# Side-chain changes in a minibinder against a Neisseria protein

The target was the thioesterase putative domain-containing protein from Neisseria.

Target sequence: MNAAELQSFLHRNIPASAALSLNVSESSPQRVVLSAPISLNRNHHQTVFGGSISMLATLCGWSLVHLNYPEYRGKIVIQESHIRYTQPARGDLNAVCEKTGAEAWEHCSRMLAERGKGKITVSCILFSENTEVARFEGRYVVLA

Starting binder sequence: RRIISEALALSKDILDNGADAADVEAEIQQVESVLENEDPTFSERAMLIYFKVQLKKLLKKLRQ

Structure prediction before any mutation:
Amino acid sequence: MNAAELQSFLHRNIPASAALSLNVSESSPQRVVLSAPISLNRNHHQTVFGGSISMLATLCGWSLVHLNYPEYRGKIVIQESHIRYTQPARGDLNAVCEKTGAEAWEHCSRMLAERGKGKITVSCILFSENTEVARFEGRYVVLA
Amino acid sequence: RRIISEALALSKDILDNGADAADVEAEIQQVESVLENEDPTFSERAMLIYFKVQLKKLLKKLRQ
């Protein structure tokens, strides 16, 4: 699924992604990069709402899992997540998520095949104005 | 290690100060090479990926 296809899929199937004005900059089983403009979080301080940062990170990890298991038709739920906000975000958001830890992914695939349920933890780093602004980790569950 | 830090520094400089399309294109290729052939840390990889996306946006603007 290329970037345009993933963007359309997210907007149709997850309406909150359209509300964020989410764009897909990269889309592959190895890497997902999403962006969202600051306009969603305009306040008198010109800073991005932390909920939007968290939502973009969650969708980035979700997209990476979906691209690795497209046959499961997006039957992916987040079980647990945490985010650390390290600096204020004052510009457009970018979330970067990359597939790492091959053993964890192989284990997830085996559990999906054997038990119809796999779990995988995915990490994202969030950027605004050429600066890291948050780190995210999400535990996703894929259901056959 | 020095290759990774130089790519990070040049990418940031180009994004902060601008460059012509040929220089932007060359830096994109260098970032891709570093991601493929060097061993950046997790944070370095994420920053390089982010910079690559921003450099591609810049290149597209320069060619409009």

Nothing here was measured experimentally; all structures and binding effects were computational predictions.

## Phe42Thr

With Phe42Thr, in the binder's third helix, predicted binding was essentially unchanged. The phenylalanine ring had rested against Ser123 and Ile125 on a target strand, whereas threonine only grazed Ile125. A large aromatic group therefore seemed dispensable here. The starting design remained the incumbent, the best design so far and the parent of the next mutant.

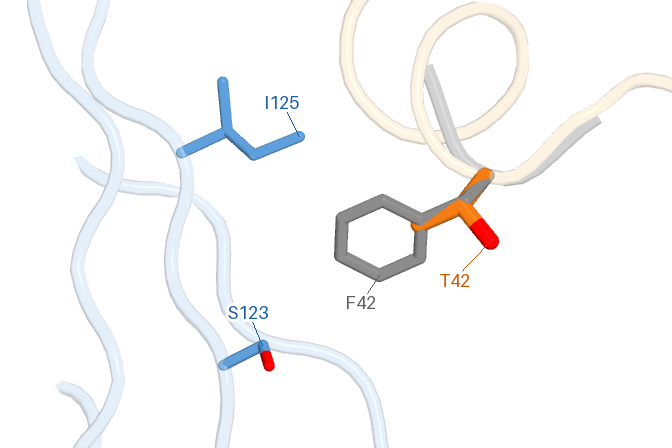
Phe42Thr, with the old side chain in gray, the new one in orange and target residues Ser123 and Ile125 in blue. Throughout, dashed lines are the polar contacts of just the one model drawn; a bond that most other predictions lack is treated as absent in the text.

## Tyr50Phe

The Tyr50Phe mutant, also altered in helix 3, was expected to bind about as well as the incumbent and was not kept. Tyrosine had lain against the target's Asn94, Phe127 and Asn130, hydrogen bonding to both the backbone and side chain of Asn130. Phenylalanine preserved the packing without those bonds, suggesting that the ring mattered more than its hydroxyl.

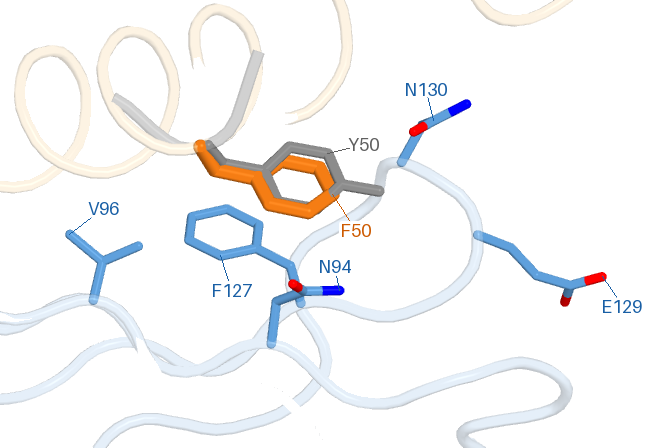
Tyr50Phe among target residues Asn94, Val96, Phe127, Glu129 and Asn130.

## Arg45Asn

The modelled interface was no better or worse for Arg45Asn in helix 3, so arginine stayed. It formed a salt bridge with the target's Glu98 but also lay near the target's positively charged Arg31. Neutral asparagine hydrogen bonded to Glu98 instead. Losing an attraction and a repulsion together may have left the balance even.

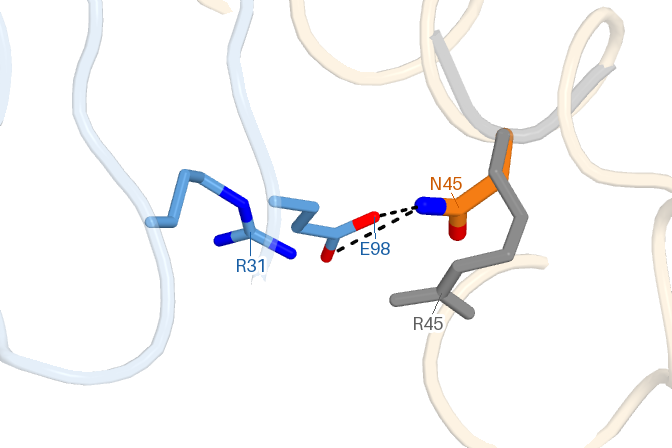
Arg45Asn beside target residues Arg31 and Glu98.

## Ala46Val

Ala46Val, in helix 3, gave a mutant predicted to bind more weakly, and it was discarded. Alanine's methyl group had nestled against Val96, Ile125 and Phe127, a hydrophobic patch on the target's strands. The mutant could not be placed reliably on the target, leaving no new contacts to inspect. Valine branches close to the backbone and suits helices less well, and either property might have disturbed the fit.

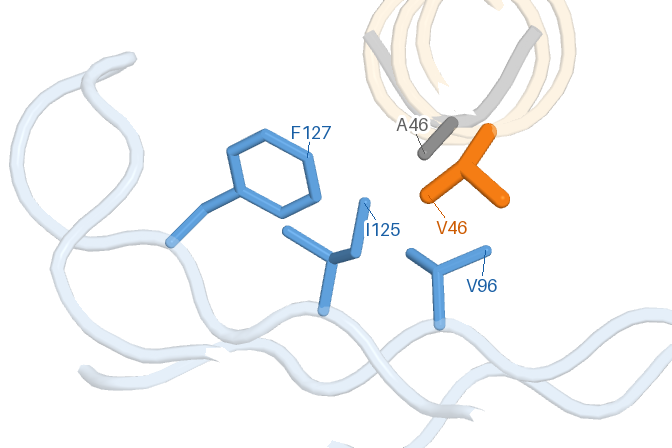
Ala46Val with target residues Val96, Ile125 and Phe127.

## Ser43Glu

The helix 3 mutant Ser43Glu was predicted to bind far more tightly and became the incumbent. Serine had offered a hydrogen bond to the target's Arg135. Glutamate formed a salt bridge with that arginine and packed against both it and the target's Ile125, while the binder's Arg45 gained packing against target Glu98. The longer, negatively charged side chain probably helped by complementing this edge of the patch in both charge and shape.

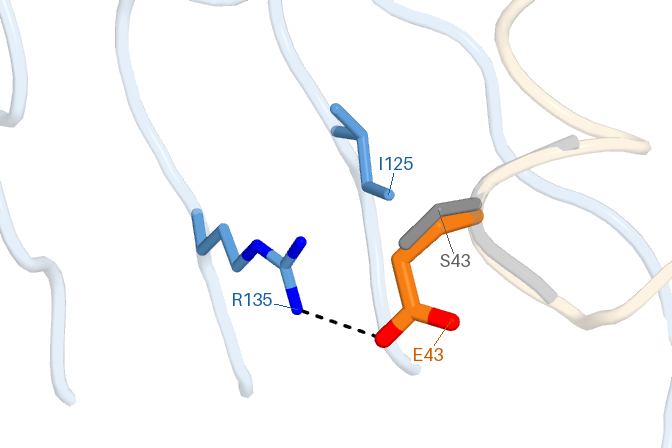
Ser43Glu next to target residues Ile125 and Arg135.

## Lys52Leu

Lys52Leu, made in helix 3 of the new incumbent, left predicted binding about level and was not adopted. Lysine had paired with the target's Glu26 while lying near the like charge of Arg31. Leucine merely brushed Arg31, and the binder's Phe42 and Val53 lost contact with target Thr100 and Ser25, respectively. Relief from repulsion may have offset these losses.

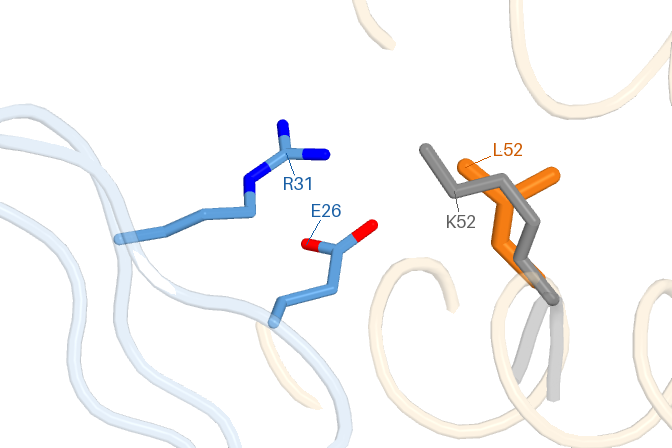
Lys52Leu with target residues Glu26 and Arg31.

## Phe42Lys

The modelled interface deteriorated sharply with Phe42Lys, and the incumbent stood. Phenylalanine had covered the target's Thr100, Ser123 and Ile125; lysine offered only a hydrogen bond to Ser123. Since threonine had been tolerated earlier, loss of the ring alone was an unlikely explanation. Bringing a positive charge against a partly nonpolar surface may have been the greater cost.

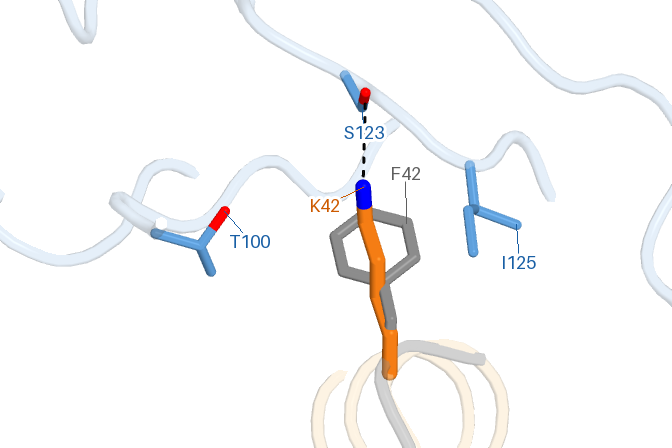
Phe42Lys alongside target residues Thr100, Ser123 and Ile125.

## Ala46His

The Ala46His mutant was expected to be a much weaker binder and was rejected. Alanine in the incumbent touched the target's Ile125 and Phe127, but no dependable arrangement of the complex emerged with histidine. A rigid, polar ring plausibly suited this hydrophobic site poorly, although there were no contacts to confirm it.

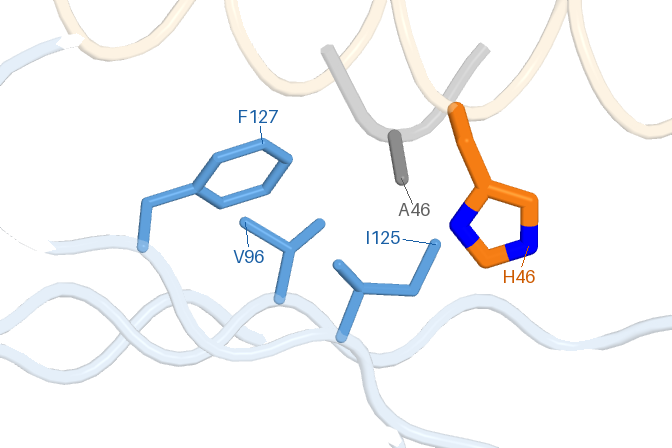
Ala46His with target residues Val96, Ile125 and Phe127.

## Ile4Val

Shortening a helix 1 side chain through Ile4Val made no appreciable difference to predicted binding. Neither residue made lasting contact with the target. The binder's Glu43 lost its packing against target Ile125, apparently at little cost, and the change was not carried forward.

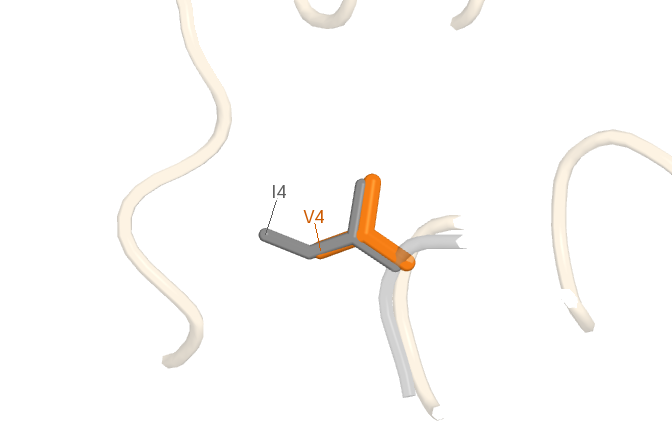
Ile4Val, with no target residue near enough to be drawn.

## Leu10Val, Phe42Lys and Lys52Leu

A mutant combining Leu10Val in helix 1 with Phe42Lys and Lys52Leu was predicted to bind more weakly and was dropped. Position 10 had no stable contact with the target before or after. Lys42 again replaced the ring's packing with a hydrogen bond to target Ser123, and Leu52 gave up the salt bridge to target Glu26. The single mutants pointed to Phe42Lys as the likely cause, though the contacts did not explain why the penalty was milder here.

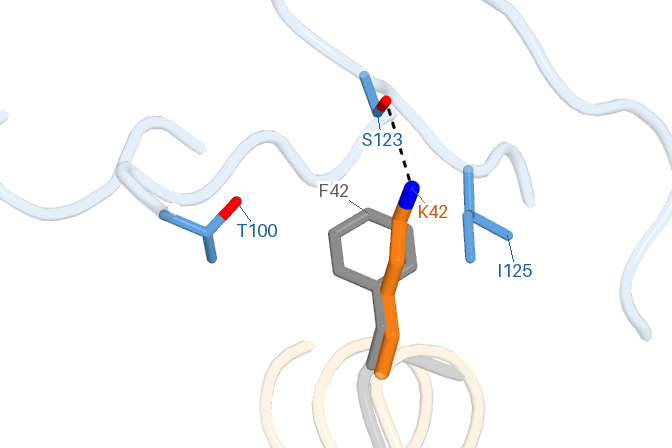
The Phe42Lys change of this mutant, with target residues Thr100, Ser123 and Ile125.

## Lys52Arg

The Lys52Arg mutant was expected to bind much like the incumbent, which stayed in place. Arginine reproduced both the salt bridge to the target's Glu26 and the unfavorable proximity to its Arg31, as might be expected when charge is conserved. The binder's Arg45 ceased to pack against target Glu98, without evident consequence.

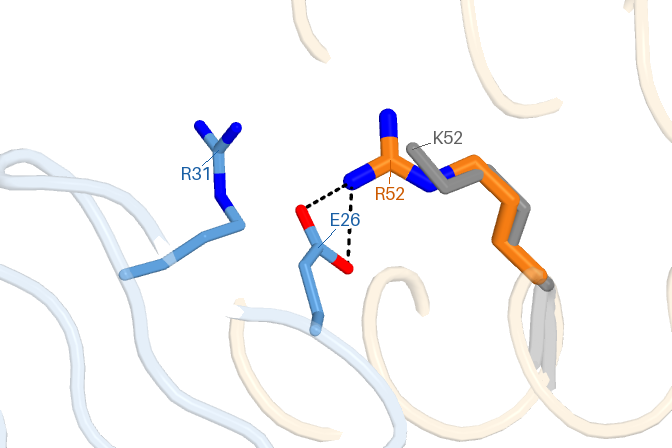
Lys52Arg near target residues Glu26 and Arg31.

## Asp16Glu

With Asp16Glu in helix 1, the modelled interface improved, and this mutant became the incumbent, carrying Glu16 and Glu43. The contacts did not account for the gain. Aspartate had hydrogen bonded to Asn130 in a target loop, whereas the longer glutamate scarcely reached it. The binder's Glu43 and Arg45 also lost packing against target Ile125 and Glu98, respectively.

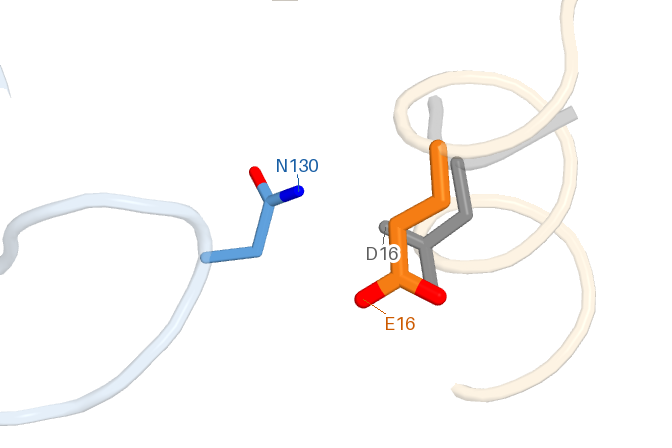
Asp16Glu beside target residue Asn130.

## Glu16Tyr

Changing the same position again, Glu16Tyr produced what was expected to be a weaker binder, so glutamate was retained. Both side chains made only glancing contact with the target's Asn130, and the binder's Arg45 even regained its packing against target Glu98. The contacts again gave no clear reason, and charge alone could not explain a position where aspartate and glutamate had also differed.

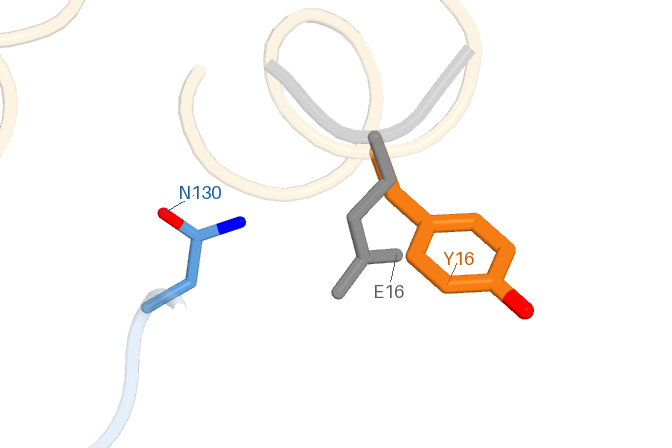
Glu16Tyr beside target residue Asn130.

## Ala46Leu

Predicted binding held steady with Ala46Leu, and alanine was kept. Where alanine met the target's Ile125 and Phe127, leucine met Val96, Cys97 and Ile125. The binder's Glu43 recovered packing against target Ile125, while its Gln54 lost a hydrogen bond to target Asn94. Size alone thus could not explain the valine and histidine results. Leucine may have been accommodated because it is nonpolar, favors helices and branches farther from the backbone than valine.

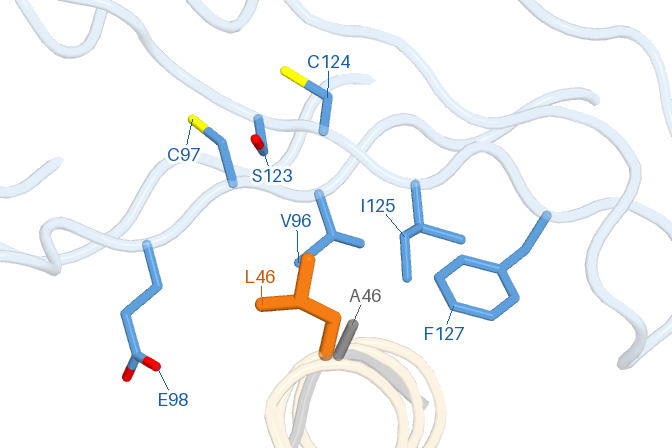
Ala46Leu with target residues including Val96, Cys97, Ile125 and Phe127.

## Phe42Thr, Ala46Phe and Val53Gln

When Phe42Thr, Ala46Phe and Val53Gln were combined in helix 3, the modelled interface deteriorated greatly, and none was kept. Thr42 made no persistent contact, while Phe46 spread across the target's Val96, Cys97, Glu98, Ile125 and Phe127. Gln53 kept valine's packing against target Ser25 and Val33 and hydrogen bonded to Glu26, which lost its salt bridge to the binder's Lys52. Wider contact at position 46 did not ensure a better fit, but no single change could be blamed.

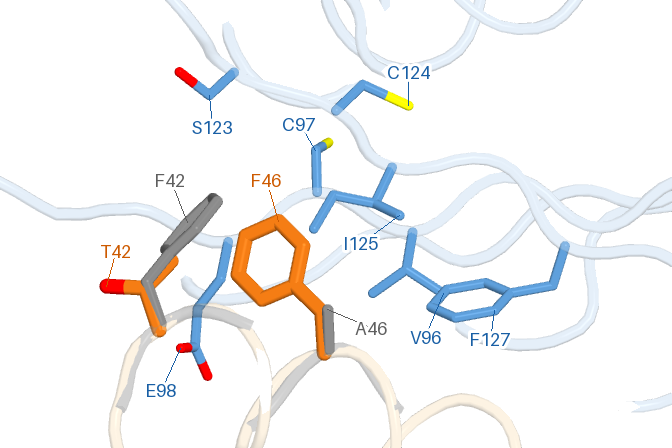
Ala46Phe and Phe42Thr with target residues including Val96, Glu98, Ser123, Ile125 and Phe127.

## Tyr50Asp

The Tyr50Asp mutant was predicted to bind far more weakly and was set aside. Tyrosine had packed against the target's Asn94, Phe127 and Asn130 and hydrogen bonded to the last; with aspartate, the binder's placement became uncertain. Given the tolerance of phenylalanine, this suggested that the site needed a broad, largely nonpolar surface, which a short, charged side chain could not supply.

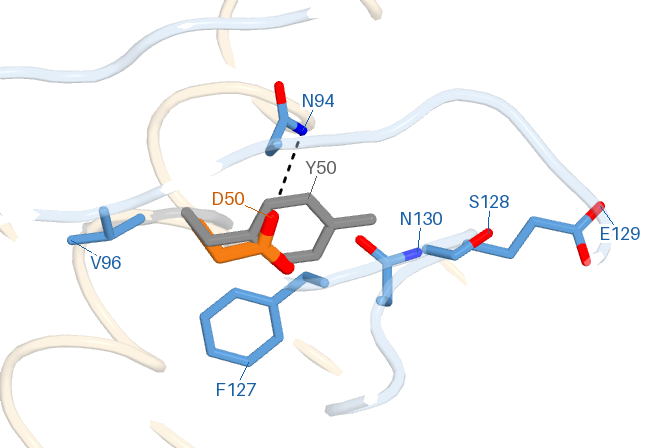
Tyr50Asp with target residues including Asn94, Phe127 and Asn130.

## Ala46Met, Ile49Val and Gln54Ser

A weaker binder was expected from the helix 3 combination of Ala46Met, Ile49Val and Gln54Ser, leaving the incumbent unchanged. Methionine added the target's Val96 and Glu98 to alanine's contacts, Val49 still lay against target Arg31 and Val96, and Ser54 lost the hydrogen bond to target Asn94. The binder's Phe42 also came away from target Thr100 and Ser123, and its Tyr50 lost the bond to the Asn130 side chain. The helix may have shifted, but the responsible change was not isolated.

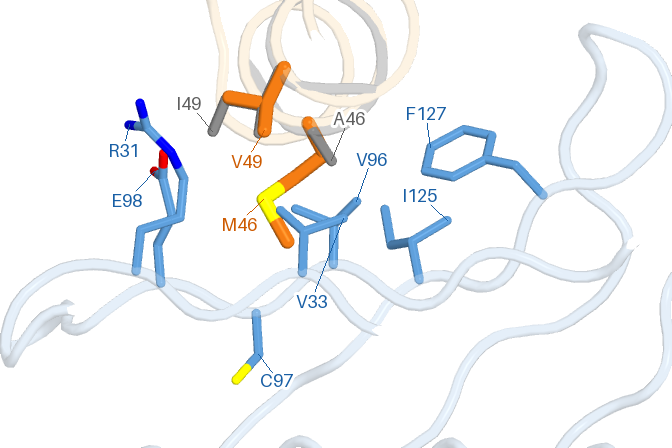
Ala46Met and Ile49Val with target residues including Arg31, Val96, Glu98, Ile125 and Phe127.

## Lys12Arg

Lys12Arg, in helix 1, had little effect on predicted binding and was not retained. Lysine had only skimmed the target's Asn130, whereas arginine donated a hydrogen bond to its backbone. Such a bond at the rim of an interface competes with water, which may explain why it brought no clear benefit.

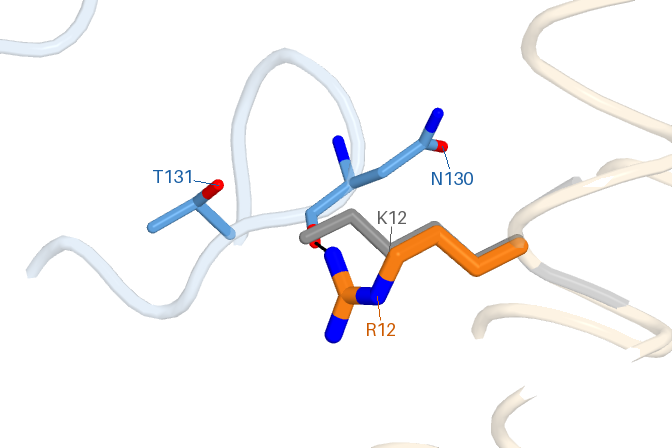
Lys12Arg near target residues Asn130 and Thr131.

## Arg1Asn, Pro40Ala and Gln54Met

The mutant bearing Arg1Asn, Pro40Ala and Gln54Met was predicted to bind more tightly and became the incumbent. Positions 1 and 40, both in binder loops, had no sustained target contact in either form. In helix 3, Met54 traded glutamine's hydrogen bond to target Asn94 for a marginal touch. The binder's Glu43 and Ala46 gained packing against target Ile125 and Val96, respectively, while its Tyr50 lost the bond to the Asn130 side chain. Helix 3 may have settled better on the hydrophobic patch, but the gain could be assigned only to the combination.

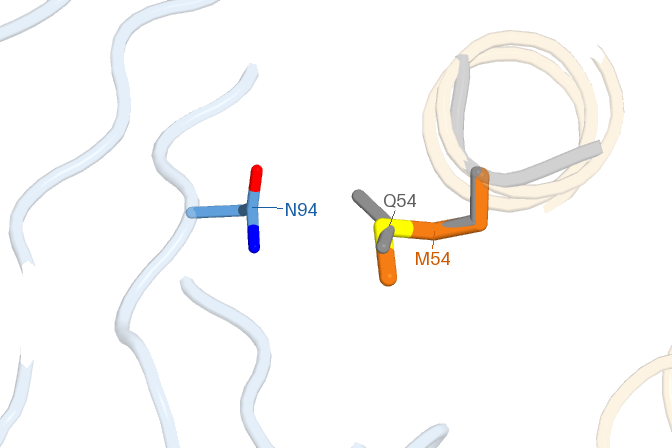
The Gln54Met change of this mutant, beside target residue Asn94.

## The final design

The best design carried Arg1Asn, Asp16Glu, Pro40Ala, Ser43Glu and Gln54Met. It was predicted to bind far more tightly than the starting design, and its interface was modelled with confidence.

Final binder sequence: NRIISEALALSKDILENGADAADVEAEIQQVESVLENEDATFEERAMLIYFKVMLKKLLKKLRQ

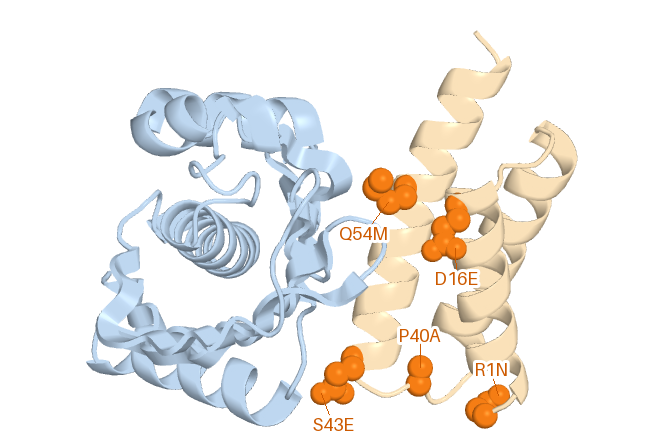
The final complex, with the target in pale blue, the binder in pale orange and side chains that differ from the start as orange spheres.

## What the target wants from a binder

The predictions favored a helix laid across the target's strands, with binder Ala46, Met47, Ile49 and Tyr50 covering the patch formed by target Val96, Ile125 and Phe127. Binder Phe42 and Val53 extended the packing at either end. Position 46 suited alanine and tolerated leucine, and position 50 called for an aromatic ring, with the hydroxyl optional. Position 42 accepted phenylalanine or, in the starting design, threonine. Met47, Ile49 and Val53 were never changed alone, so their preferences remained open.

The clearest predicted gain came from glutamate at binder position 43, opposite target Arg135. The salt bridges from binder positions 45 and 52 were individually replaceable, perhaps because both lay near target Arg31. Glutamate at binder position 16 and the combination of Asn1, Ala40 and Met54 were also favored, for less evident reasons.

The predictions argued against lysine at binder position 42, valine or histidine at 46, and aspartate at 50. Phenylalanine and methionine at 46 were suspect, though tested only alongside other changes. Overall, they favored a closely fitting nonpolar center with a complementary negative charge beside the target's Arg135.